# Edits to a minibinder against a GCN5-related N-acetyltransferase

The target is a GCN5-related N-acetyltransferase from Actinomycetes.

Target sequence: MSQVIREAEESDLPGIVGFEIDIARISFGDEAITDPAVHEKRVRSSLGKAGEITLVAGQPGTEPLGWAWLSRRTNSLTGARYGNFRSLAVAEHPERAETGERLLDEVIARCRADGIDELVGKVHADNLAMRALYRKFDFEAVHLTMRKRLAP

Starting binder sequence: SELREKYAAEFKKLEKEVDKKLIKLLGSKDKDEARIEQLREARALIKEAIEFFEKGKPIEDLEKILDKLDFAPFSYYAMQAIDLIDEYKDKA

The predicted pose of the binder on its target:
């Protein structure tokens, strides 16, 4: 199935909400919000908004195979433009690595065109697929929270 | 304003949720110190947001809070705070 990177639309909301719930579960465990209405409200308010990049992978009218969401920011101290990478998810399927790469390529291209100097994102240690994708695109870990349990 | 009062209340609600979680974590025998510090950092920024909304501070102060949240350790509460600030800015 050919994969197109395109603007997210209202018809994509059920698939996008599924991605947001999946990210929340990996990232926050028992604290995750799983109510679809909460996620739908957040995402709907950002679709088509000038300060937001909201992209899906997949043919129009089909379930999205991937989802990327980035908010455009300006650092209040330096004036530097940066992007806050809100979400990156790809469905499990044979070409998911390529889907993720195409999504990131498009986000990066749009950010460069907007004069954005830096992208920042957060990813839970257990999200191995997205960590691998970020590393492939030369994202660097800036801060690491590390834990060593000492109990027997 | 009425909008600022609404968001002060939303942030106070979020502060209470963080406080409940911190109490639970601090009472655990197997304390997750890294998580406790992450939540304390998020709580500090939430308190800054409450002060912004209650005292009618300039919008530049809220932008500084948002910058700090964007670079803060990953936590549920920091993400919720970002969402609330974005909502406020969209409506203001």

All structures and binding outcomes described here are computed predictions, not measurements.

## 1. F71R + S75T

The mutant F71R + S75T scores above the starting design. At the end of the binder's third helix, F71 lies against target Y82 and V120, whereas R71 forms a salt bridge with target E118. Binder loop residue 75 only grazes target F28 as either serine or threonine. The new charge pair is a plausible source of the gain, though the edits are not tested separately. Both are kept, and this mutant becomes the template, the best design so far and the basis for further edits.

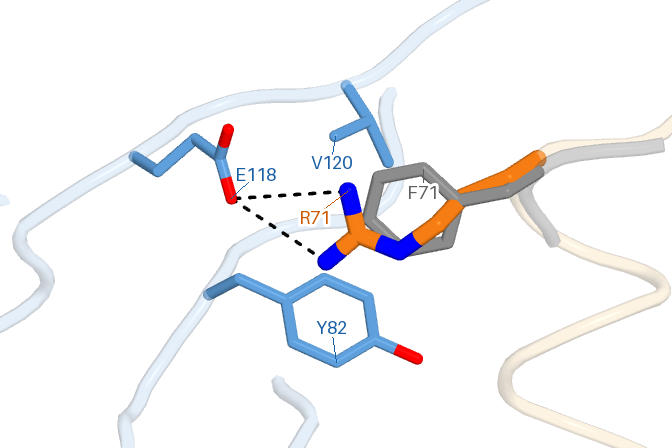
F71R beside target Y82, E118 and V120, with the old side chain in gray, the new one in orange and target residues in blue. Only one of the repeated predictions is pictured each time, with dashes for its possible hydrogen bonds; a bond that most other predictions lack is treated as absent in the text.

## 2. E60K

E60K scores level with the template and is not kept. Binder residue 60, in the third helix, just brushes target S76 before and after. With so little contact, reversing its charge appears to matter little in this template.

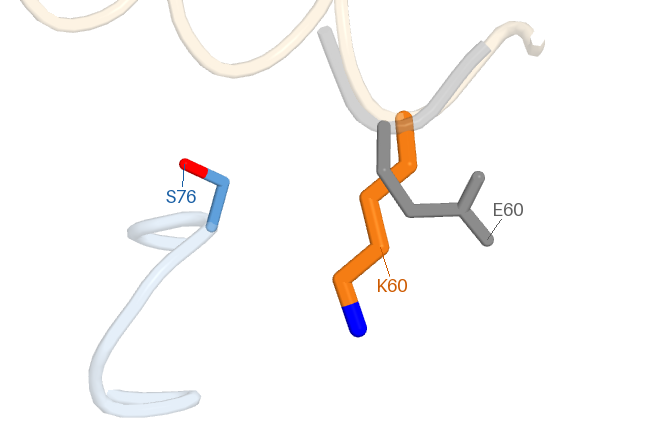
E60K with target S76.

## 3. E63D

With E63D, the mutant again matches the template, which stays. Binder E63 rests against target S76 from the third helix, and the shorter aspartate hardly reaches it. A hydrogen bond from binder Q38 to target T145 also disappears. Neither contact seems essential here.

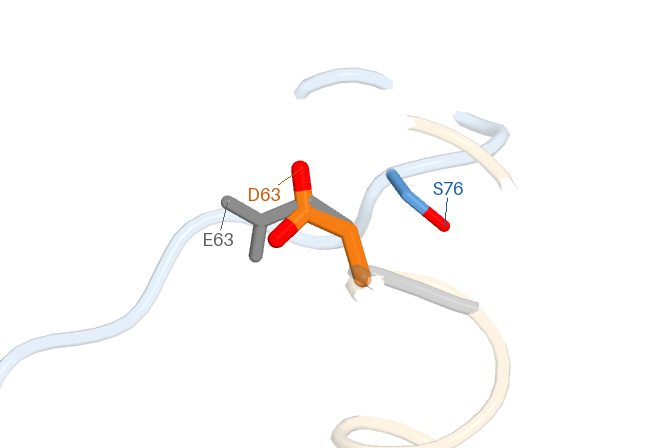
E63D with target S76.

## 4. L69H

L69H scores far below the template. Binder L69, in the third helix, hydrogen-bonds to target K122 through its backbone, and the histidine mutant has no reliably predicted binding pose. Histidine has the same backbone groups, so that contact alone does not explain the result. Leucine may help hold this part of the binder in shape.

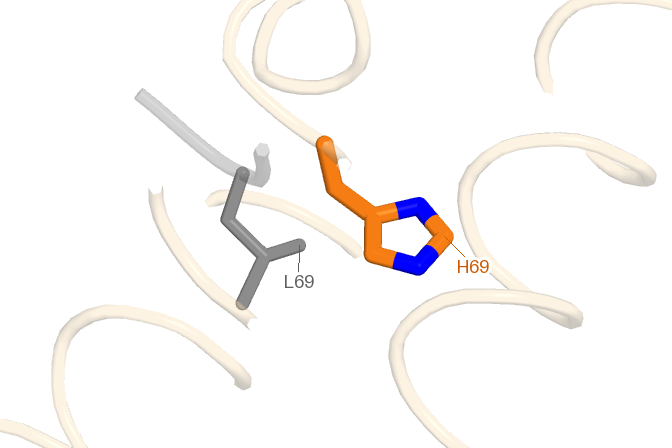
L69H, with the mutant laid onto the template's pose and no target residue near enough to draw.

## 5. K21E

The K21E mutant scores below the template. From the binder's first helix, K21 forms salt bridges with target D30 and E31. Glutamate loses these and places a negative charge near E31, which probably turns attraction into repulsion. Binder Y77 also loses its close fit against target E31.

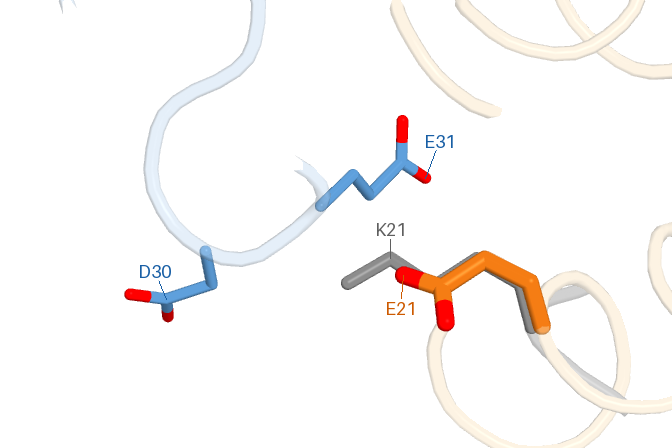
K21E with target D30 and E31.

## 6. K21R + D90L

Together, K21R + D90L score about the same as the template and are not adopted. Binder R21 preserves the salt bridges to target D30 and E31, consistent with a preference for positive charge over any particular side chain. In the fourth helix, D90L gives up a salt bridge to target K49 for a faint contact with target S45. That bridge may be dispensable, unless the two edits offset each other.

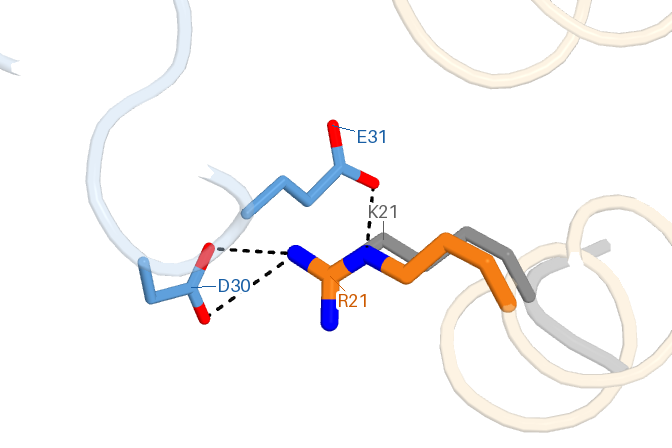
K21R with target D30 and E31.

## 7. R71F + F74D

R71F + F74D scores below the template. Binder residue 71 returns to target Y82 and V120 and loses its bridge to E118. In the binder's following loop, F74 nestles among target S27, F28, K122, V123 and H124, while aspartate reaches only F28 and K122. A small charged group is probably a poor substitute for a broad nonpolar ring, but either edit could account for the decline.

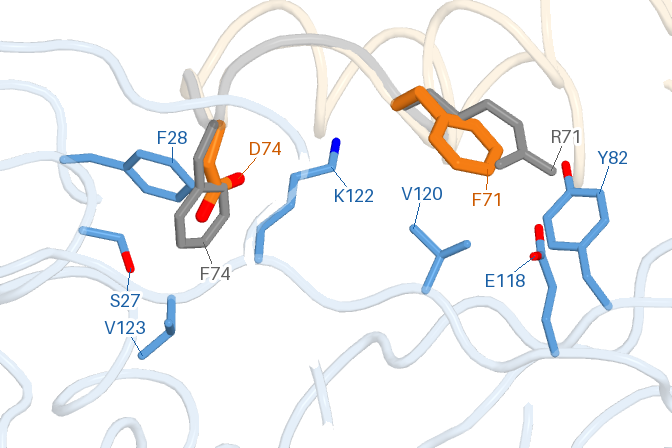
R71F + F74D with target S27, F28, Y82, E118, V120, K122 and V123.

## 8. D70L

With D70L, the mutant falls far below the template. Binder D70, in the third helix, forms a salt bridge with target R73 and hydrogen bonds with target Y82 and N84. Leucine is similar in size but can make none of these side-chain bonds, and no dependable pose emerges. This polar patch seems to need a polar partner.

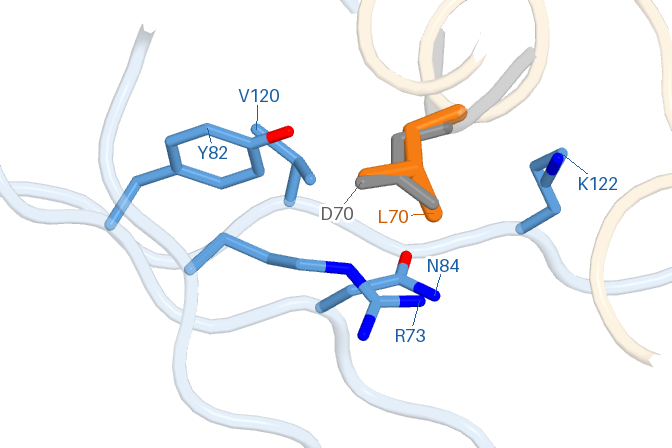
D70L laid onto the template's pose, with target R73, Y82, N84, V120 and K122.

## 9. L66I + D67T

The pair L66I + D67T scores on a par with the template and is not retained. Both sit in the binder's third helix, where isoleucine leans on target R73 as leucine does. T67 keeps the hydrogen bond to the backbone of target S76, adds one to its side chain and touches target N75. It loses the bond to target Y82, which binder R71 picks up. The hydrogen bonds seem to be redistributed with no net benefit.

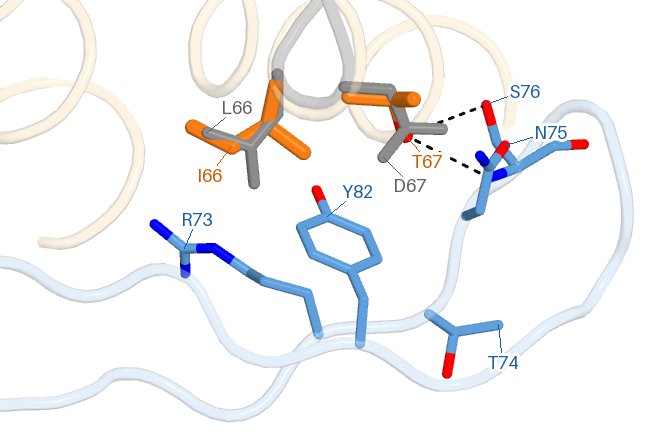
L66I + D67T with target R73, T74, N75, S76 and Y82.

## 10. L69R

L69R scores far below the template. As with histidine, no trustworthy pose is predicted, so the fate of the backbone bond to target K122 is unknown. Both replacements are larger and more polar than leucine, and either property could disturb the binder's third helix or its fit to the target.

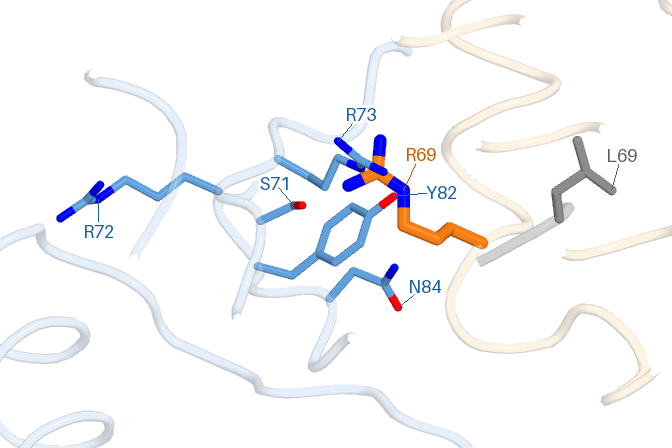
L69R laid onto the template's pose, with target S71, R72, R73, Y82 and N84.

## 11. F74L + D83A

The mutant F74L + D83A scores below the template. Binder L74 retains most of the phenylalanine's neighbors but no longer reaches target S27. In the fourth helix, A83 still touches target R42 but lacks the aspartate's salt bridges to target R42 and R86. A new hydrogen bond from binder Q80 to R42 evidently does not compensate. The cost could come from the smaller nonpolar group, the missing charge or both.

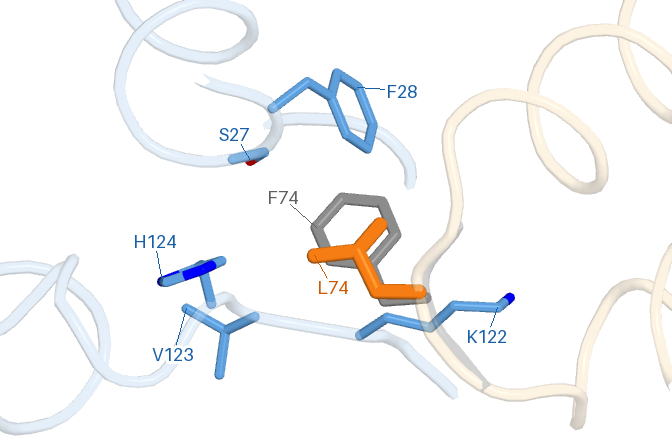
F74L with target S27, F28, K122, V123 and H124.

## 12. Y76L

Y76L scores above the template and replaces it. Near the start of the binder's fourth helix, leucine meets the same target residues as tyrosine: F28, E31 and I33. Binder K21 loses its bridge to target D30, so the contacts offer no clear explanation for the gain. A compact aliphatic side chain may simply fit this partly nonpolar surface better.

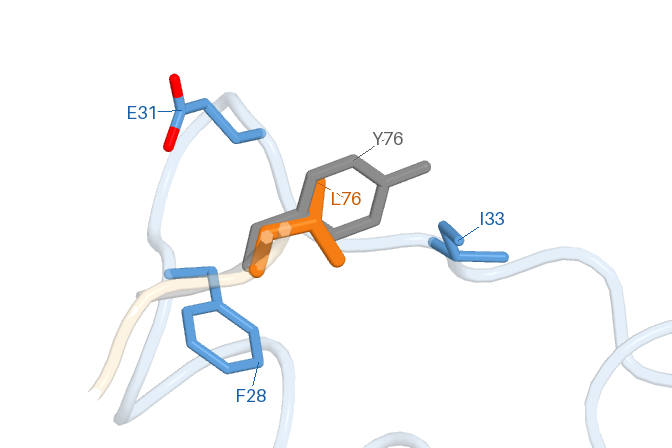
Y76L with target F28, E31 and I33.

## 13. A72G

A72G scores above the template and is carried forward. In the loop after the binder's third helix, A72 makes a backbone hydrogen bond to target K122, which glycine only skims. Elsewhere, binder E60 now meets target L77, and binder E63 touches target N75 and hydrogen-bonds to the backbone of target S76. Other contacts vanish, including binder D30's bridge to target R149. Glycine allows backbone angles that alanine disfavors, so it may let the third helix settle differently.

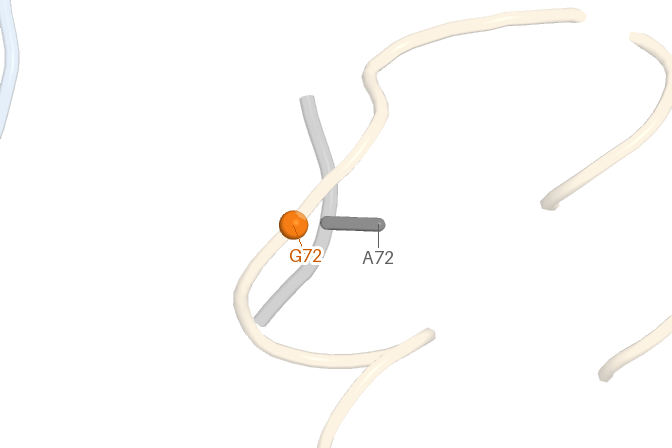
A72G, with no target residue near enough to draw.

## 14. E60K

Applied to the new template, E60K scores below it. Binder E60 now lies against target L77, whereas lysine only brushes target S76. Binder E63 also loses its contacts with target N75 and S76. The same edit was neutral in mutant 2, which suggests that this position matters only once it is engaged with the target loop.

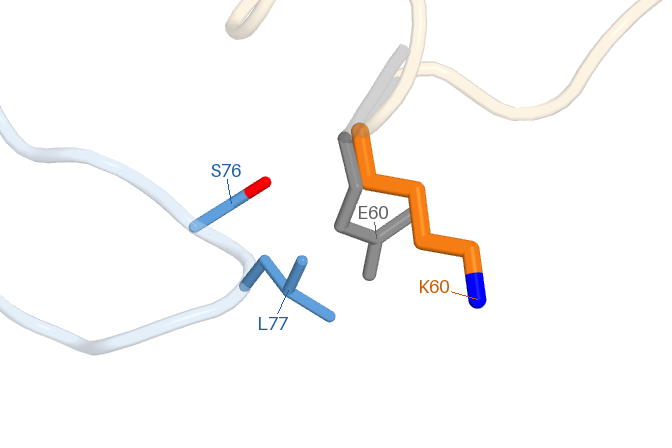
E60K with target S76 and L77.

## 15. L69D

The L69D mutant scores below the template. Binder D69 keeps the backbone hydrogen bond to target K122 and adds a salt bridge to it. However, binder E60 loses target L77, and E63 loses target N75 and the S76 backbone, while binder K64 and D67 move in on that loop. All three polar replacements are thus unfavorable, suggesting that leucine helps position the helix in a way an extra charge pair cannot make up for.

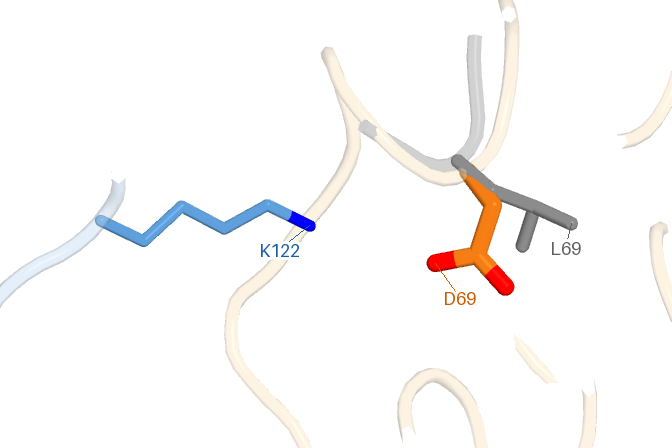
L69D with target K122.

## 16. D70Q

D70Q scores far below the template. Binder Q70 makes only a backbone hydrogen bond to target K122, losing the interactions with target R73, Y82 and N84. Binder R71 also loses its bridge to target E118. Since both leucine and polar glutamine fare so poorly, the site probably needs aspartate's charge, its short reach or both.

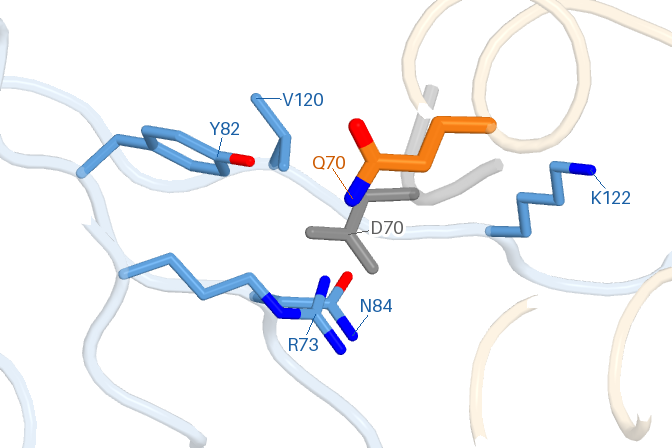
D70Q with target R73, Y82, N84, V120 and K122.

## The resulting design

The best design is mutant 13, carrying F71R + A72G + S75T + Y76L. It scores far above the starting design, and its interface is predicted with confidence.

Final binder sequence: SELREKYAAEFKKLEKEVDKKLIKLLGSKDKDEARIEQLREARALIKEAIEFFEKGKPIEDLEKILDKLDRGPFTLYAMQAIDLIDEYKDKA

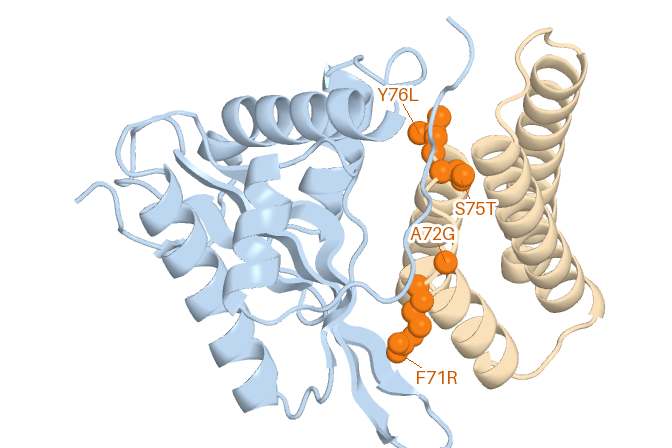
The final complex, with the target in pale blue, the binder in pale orange and side chains that differ from the start as orange spheres.

## What the target wants from a binder

The predictions favor a binder anchored by the end of its third helix and the following loop. They most strongly support aspartate at binder position 70, facing target R73, Y82 and N84, and leucine at 69. Glycine is favored at 72, and leucine over tyrosine at 76, beside target I33. Paired edits give less direct support for arginine at 71 against target E118, phenylalanine at 74 between target F28 and K122–H124, and aspartate at 83 against target R42 and R86.

At the edges, the predictions favor a positive residue at binder position 21 near target E31 and, in the final design, glutamate over lysine at 60. Conservative changes at 63 and 66, threonine at 67 and leucine at 90 appear tolerated in an earlier template. The changes to avoid are a neutral residue at 70, a polar or charged one at 69 and an acid at 21, even where an edit offers a new salt bridge, as L69D does.